The target was the enamine deaminase RidA (YjgF/YER057c/UK114 family) from Actinomycetes.

Target sequence: MRLVFLAGACPLEKDGTTAAVGDYAGQAAKCIETLREALREVGATLEDVVNTRVLVASSQRSDLVAVWEIVKDAFGDHDVPSTLMGVTVLGYEDQLVEIEAIAAVSD

Starting minibinder sequence: SYYYMSVSKKNLRKYTKLFIKTLYPVMKQEGDPDADKVLALIDKLDGMSKEELFALNQKVIAKLRAYAARFEAEGKENEGVKVMKVSN

Computed backbone of the complex, before any changes:
């Protein structure tokens, strides 16, 4: 068993542009899609995630809540330790959301 | 910033224990003098409040992340930790 520290899942389209511009919940959903794909590459699913850190470019609690509801729904009954943080800005143009995860993966 | 934790105390304790068990051999390999103190925290987890467990969980993860980043940068292998880039 290994801990895999996934670099932050960003809400990018395949051409590198930011998806769902101006849409916190939409970008959260896109980050979850990206995270699922990364997990699949190492033979894992969201059920193997043992920690998340959710970054939201906003000072408004309502934006943080909108993002969190998408993340919580994606994990369903999987009760994973999570941190939700408001930040000033994220790295890609128009980026509002980023999801970091740690997965416990079998060899 | 705003912190939001959606987890049972049981699972927070479970995963904190997992992270300590992973961190201990890494600390020993790297000669960190605090390794045995960190391992000893396992015996104290049942007595911690949820807030104490969360704080410990964050500290252990931060140290694991620092080791993982250092190992990747140095090209050093460790059987318990790995960094993976996420791409579209």
């Amino acid at each position: 068993m290994r801990l895999v520290f996934l670099a932050g899942a960003c809400p990018l389209e395949k051409d590198g542009t930011t998806a769902a511009v101006g849409d916190y919940a939409g970008q959260a959903a896109k980050c979850i899609e990206t995270l699922r794909e990364a997990l699949r590459e190492v033979g894992a699913t969201l059920e193997d995630v043992v920690n998340t850190r959710v970054l939201v470019a906003s000072s408004q609690r309502s934006d943080l809540v909108a993002v969190w509801e998408i993340v919580k729904d994606a994990f369903g009954d999987h009760d994973v330790p999570s941190t939700l943080m408001g930040v000033t800005v994220l790295g890609y143009e128009d980026q509002l959301v980023e999801i970091e995860a740690i997965a416990a993966v079998s060899d | 910033s705003y912190y939001y934790m959606s987890v049972s105390k049981k699972n927070l304790r479970k995963y904190t224990k997992l992270f300590i068990k992973t961190l201990y051999p890494v600390m020993k390999q790297e000669g960190d003098p605090d390794a045995d103190k960190v391992l000893a925290l396992i015996d104290k987890l049942d007595g911690m409040s949820k807030e104490e467990l969360f704080a410990l969980n964050q500290k252990v993860i931060a140290k694991l992340r620092a080791y993982a980043a250092r190992f990747e940068a140095e090209g050093k292998e460790n059987e318990g930790v790995k960094v993976m880039k996420v791409s579209n």

All structures and effects on binding described here were computed, and none was measured in an experiment.

The first trial made the edit M84I in the starting design, which served as the reference until a variant outranked it. Met84, in the binder's second strand, lay against target Val4, Leu6, Ala38, Glu41 and Val42. Predicted binding was essentially unchanged, and the edit was not kept. Isoleucine no longer reached Ala38 or Glu41, but its remaining contacts and the preserved backbone hydrogen bonds to target Phe5 and Ala7 apparently sufficed.

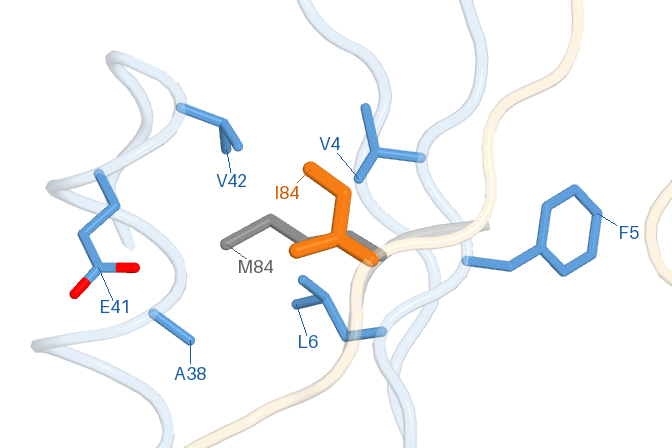
M84I, with the old side chain in gray, the new one in orange and target residues, including Val4, Leu6 and Val42, in blue. Each close-up shows one of several predicted models, with close polar atoms joined by dashes; the text follows the consensus of the predictions, so the two can differ.

L18R replaced a leucine in the binder's first helix that touched target Met1. The variant was predicted to bind worse and was dropped. Arginine still touched Met1, although a charged group may suit this nonpolar neighbor less well. Elsewhere, binder Asn88 lost a hydrogen bond to the backbone of target Glu13.

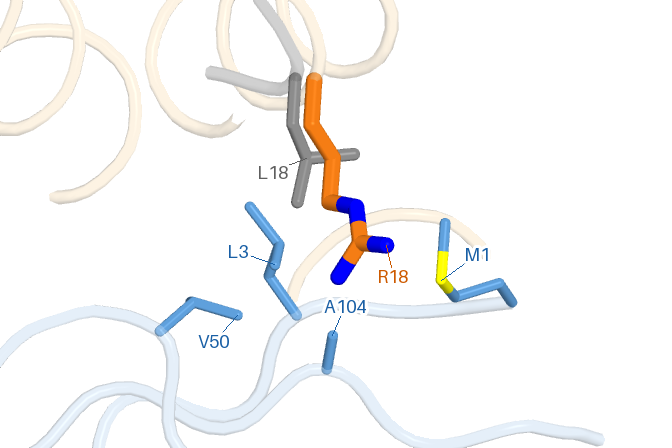
L18R beside target Met1, Leu3, Val50 and Ala104.

S87N altered a binder loop residue that only grazed target Thr34. The modelled interaction got stronger, and this variant became the reference. Asn87 formed a hydrogen bond with target Glu41, suggesting that the longer amide reached a partner that serine could not. The bond from binder Asn88 to target Glu13 disappeared here too, so it did not seem essential.

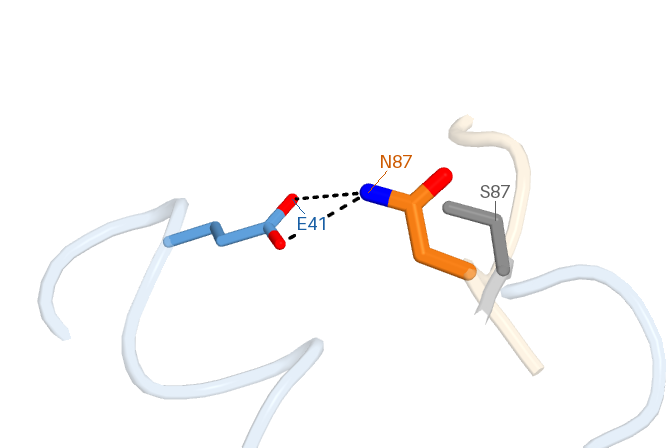
S87N with target Glu41.

M84K changed binder Met84, which in the new reference contacted target Val4, Leu6, Glu41 and Val42. The result was a predicted gain, and the edit joined S87N in the reference. Lys84 gave up Val4 but kept the other contacts and the backbone pairing, and added a salt bridge to Glu41. Lysine probably suited this mixed surface because its methylene groups could cover nonpolar residues while its amine met the acid.

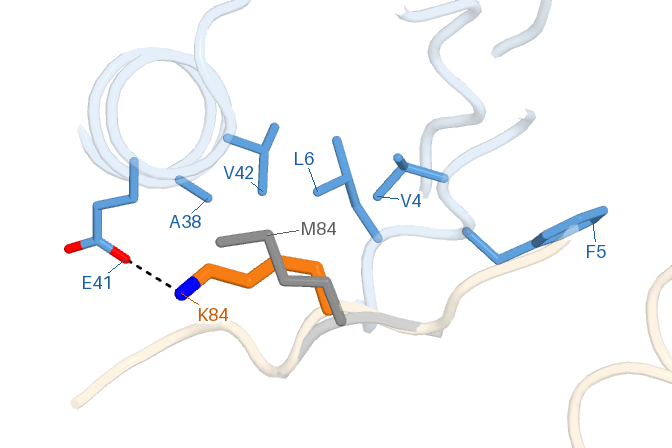
M84K among target Val4, Leu6, Glu41 and Val42.

Y4F removed the hydroxyl from a tyrosine in the binder's first strand that made marginal contact with target Ser82 and Thr83. The prediction hardly moved, and the reference stood. Phe4 merely brushed Ser82, consistent with the hydroxyl contributing little in this arrangement.

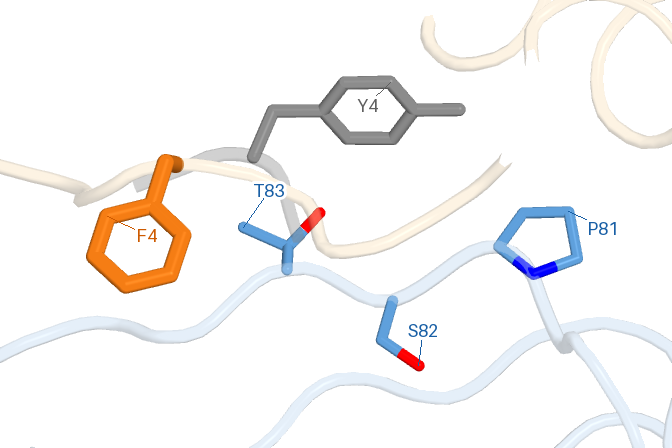
Y4F near target Pro81, Ser82 and Thr83.

F19W enlarged an aromatic residue of the binder's first helix that sat against target Leu3, Val50, Asn51 and Ile102. A large predicted loss followed, and phenylalanine was retained. Tryptophan touched the same residues, while binder Tyr3 and Asn11 lost packing with target Arg61 and Asp79, respectively. These changes did not readily explain so large an effect; the bulkier indole may have fitted the site poorly.

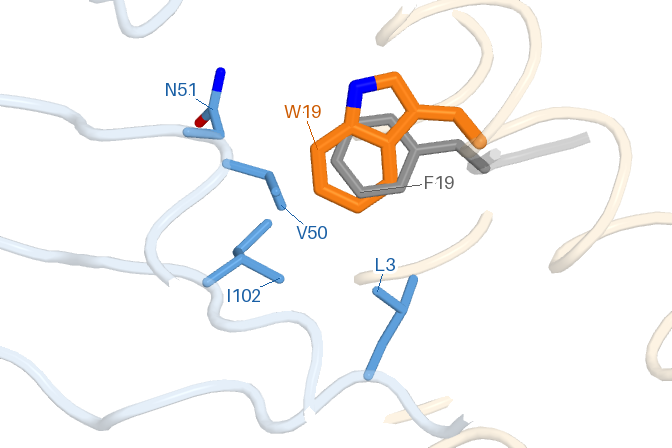
F19W against target Leu3, Val50, Asn51 and Ile102.

S8Q lengthened a binder loop residue that hydrogen-bonded to target Asp79 through both backbone and side chain. Modelled binding stayed about level, so the edit was set aside. Gln8 kept only the backbone bond, and binder Asn11 lost its bond to the Asp79 backbone. Such polar contacts may be worth little where water can replace them.

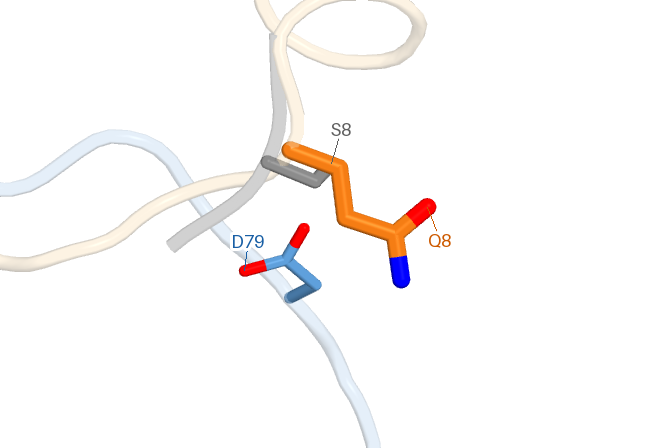
S8Q with target Asp79.

K84V replaced the binder lysine that touched target Leu6 and Val42 and paired with Glu41. The edit was predicted to destabilize the complex and was rejected. Valine preserved the backbone bonds and contacted target Val4, Leu6 and Val42, leaving the lost interaction with Glu41 as the likely cause.

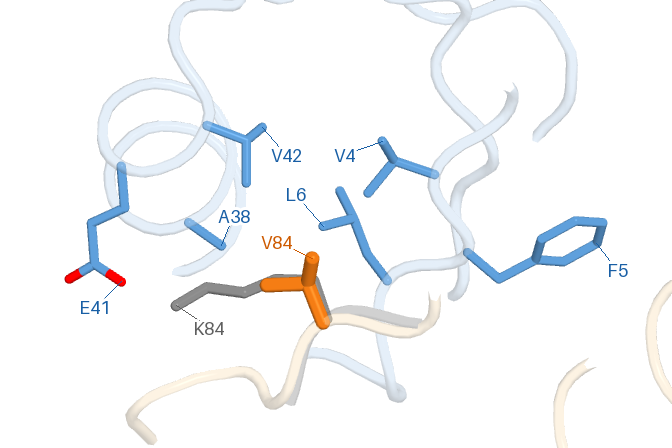
K84V among target Val4, Leu6, Glu41 and Val42.

Y2L changed a tyrosine in the binder's first strand that rested on target Thr83 and Met85. There was no clear predicted gain or loss, and tyrosine stayed. Leucine reached both residues, so these contacts did not appear to require an aromatic ring.

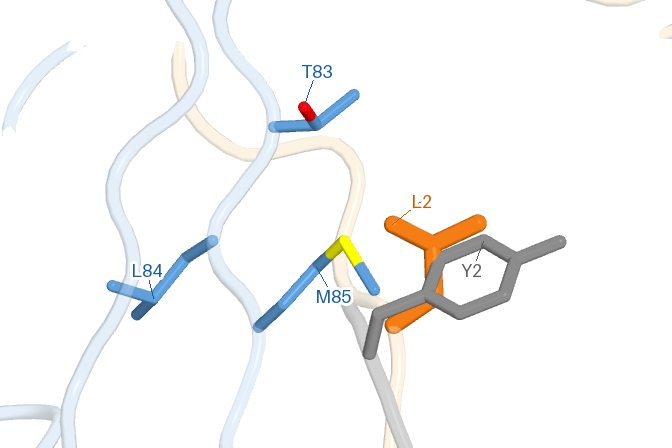
Y2L beside target Thr83, Leu84 and Met85.

N11R replaced an asparagine in the binder's first helix that lay against target Asp79 and hydrogen-bonded to its backbone and side chain. The variant was predicted to bind about as well as the reference and was not adopted. Arg11 kept only the bond to the backbone, and binder Ser8 lost its side-chain bond to Asp79. No salt bridge formed, which may be why the added charge brought no benefit.

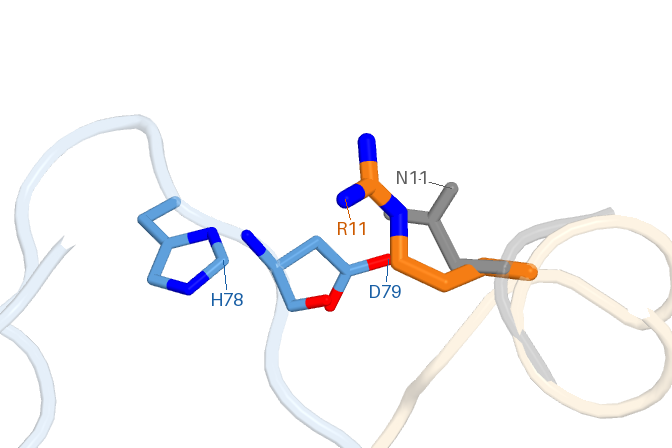
N11R near target His78 and Asp79.

M5Q altered a methionine in the binder's first strand that contacted target Trp68, Ser82 and Leu84 and paired with the Ser82 backbone. The modelled interaction got weaker, and the edit was discarded. Gln5 was left with only a glancing contact to Ser82, and binder Tyr2 took over from Ser1 in pairing with target Gly86. The polar amide was probably a poor partner for the nonpolar Trp68 and Leu84.

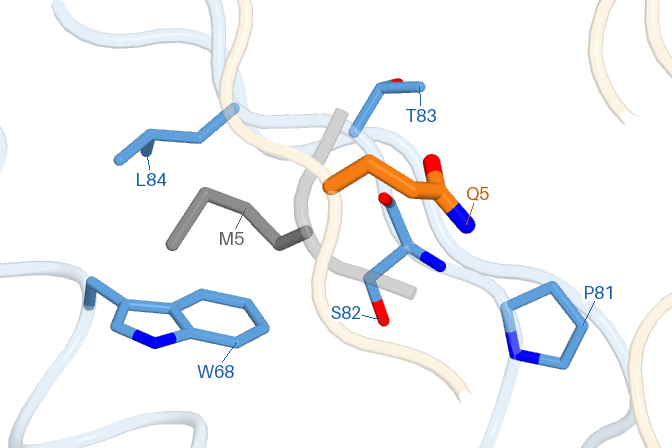
M5Q with target Trp68, Ser82 and Leu84.

S8N placed an amide at binder Ser8, whose backbone and hydroxyl both bonded to target Asp79. Predicted binding was much the same, leaving the reference in place. Asn8 retained just the backbone bond, and binder Asn11 lost some of its contact with Asp79. As with glutamine, the hydroxyl seemed dispensable.

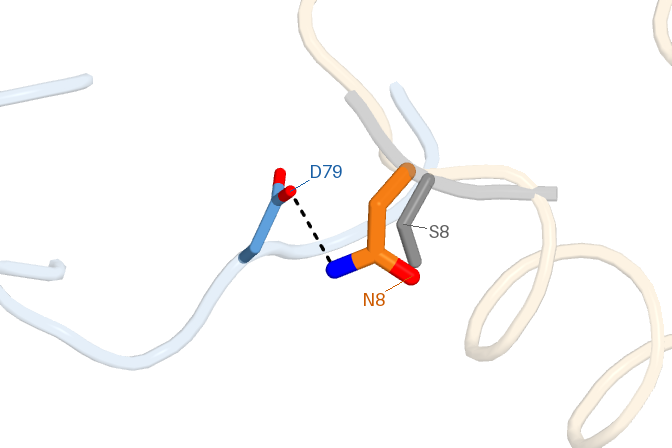
S8N with target Asp79.

L64V shortened a residue in the binder's third helix that leaned on target Phe5. This variant was predicted to bind worse and was not carried forward. Valine lost the Phe5 contact and only skimmed target Leu3, presumably because it was too short to reach the ring.

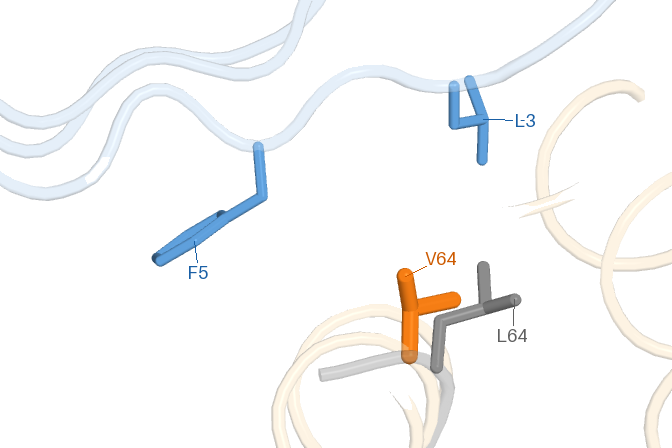
L64V near target Leu3 and Phe5.

K84L exchanged binder Lys84, with its contacts to target Leu6, Glu41 and Val42, for leucine. The outcome was a predicted loss, so lysine remained. Leu84 held the backbone pairing and touched target Leu6 and Ala38, but not Glu41 or Val42. Together with K84V, this suggested that nonpolar contact did not make up for the salt bridge.

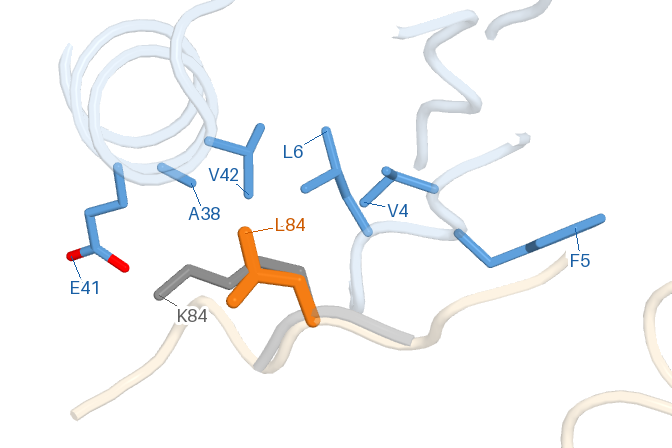
K84L among target Leu6, Ala38, Glu41 and Val42.

V81N changed a valine in the binder's second strand that sat against target Phe5. The modelled interaction became much weaker, and the edit was rejected. Asn81 made only faint contact with target Leu3 and Phe5. The likely cost was lost hydrophobic cover of the ring, perhaps compounded by asparagine's lower tendency to form strands.

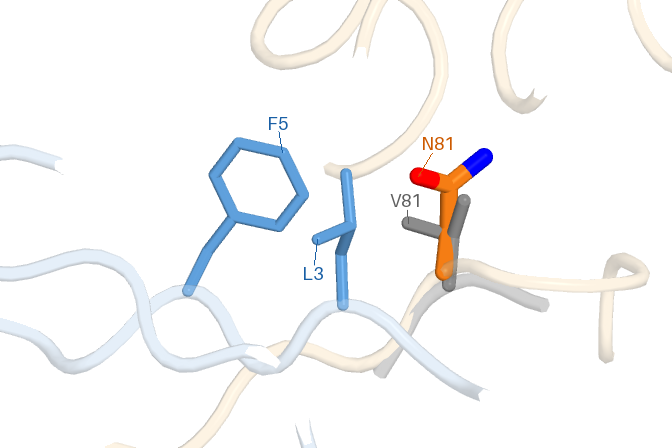
V81N beside target Leu3 and Phe5.

R65I replaced an arginine in the binder's third helix that touched target Phe5, formed a salt bridge with Glu100 and lay near the like-charged Arg53. It was predicted to destabilize the complex, and arginine was kept. Isoleucine maintained only the Phe5 contact. Losing the salt bridge may have outweighed both the relief of repulsion and a new bond from binder Asn88 to the backbone of target Gly8.

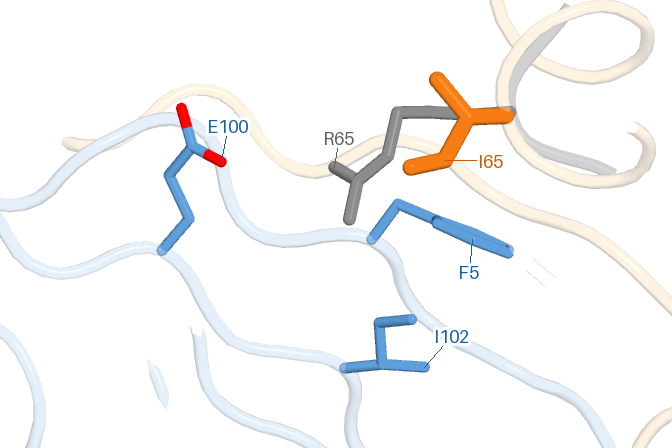
R65I with target Phe5, Glu100 and Ile102.

G80Y added a side chain to a binder loop residue whose backbone paired with that of target Leu3. The variant was predicted to bind better and became the reference. Tyr80 kept this pairing and gained no contacts of its own, so local contacts did not explain the result. Elsewhere, the binder's first strand shifted: Tyr2 met target Leu64, Tyr3 moved from target Arg61 to Met85, and Tyr4 paired with the backbone of target Leu84. This shift or a stiffer loop may have contributed.

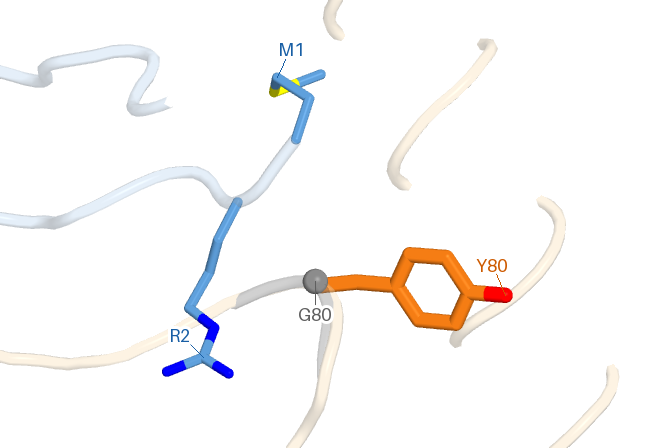
G80Y near target Met1 and Arg2.

The best design of the series combined G80Y, M84K and S87N. It was predicted to bind far better than the starting design, and its interface was modelled with confidence.

Final sequence: SYYYMSVSKKNLRKYTKLFIKTLYPVMKQEGDPDADKVLALIDKLDGMSKEELFALNQKVIAKLRAYAARFEAEGKENEYVKVKKVNN

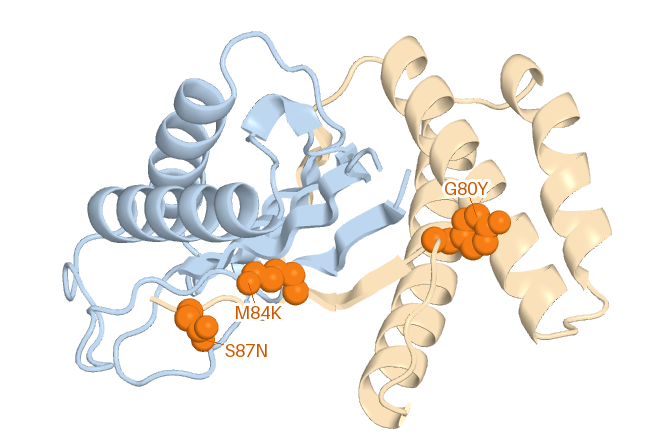
The final complex, with the target in pale blue, the binder in pale orange and the side chains introduced by G80Y, M84K and S87N as orange spheres.

Overall, the predictions favored a binder that paired its strands with target Leu3 to Ala7 and Ser82 to Gly86 and covered the nearby nonpolar surface with well-fitted side chains. Binder Val81 and Leu64 supplied hydrophobic contact with target Phe5, and phenylalanine was preferred to tryptophan at binder position 19. Target Trp68 and Leu84 appeared to need a nonpolar partner, provided by binder Met5 earlier and by Tyr4 in the final model.

Target Glu41 was best served by a long, positive side chain at binder position 84 and a hydrogen-bonding amide at 87. Arginine was favored over isoleucine at 65, although its salt bridge was absent from the final model, and tyrosine over glycine at 80 for reasons that remained unclear. Binder positions 2, 4, 8 and 11 tolerated the edits tried. The predictions argued most strongly against extra bulk at 19 and a polar residue at 81, and also against shortening 64, a polar residue at 5, a positive charge at 18, and trading Lys84 or Arg65 for a purely nonpolar side chain.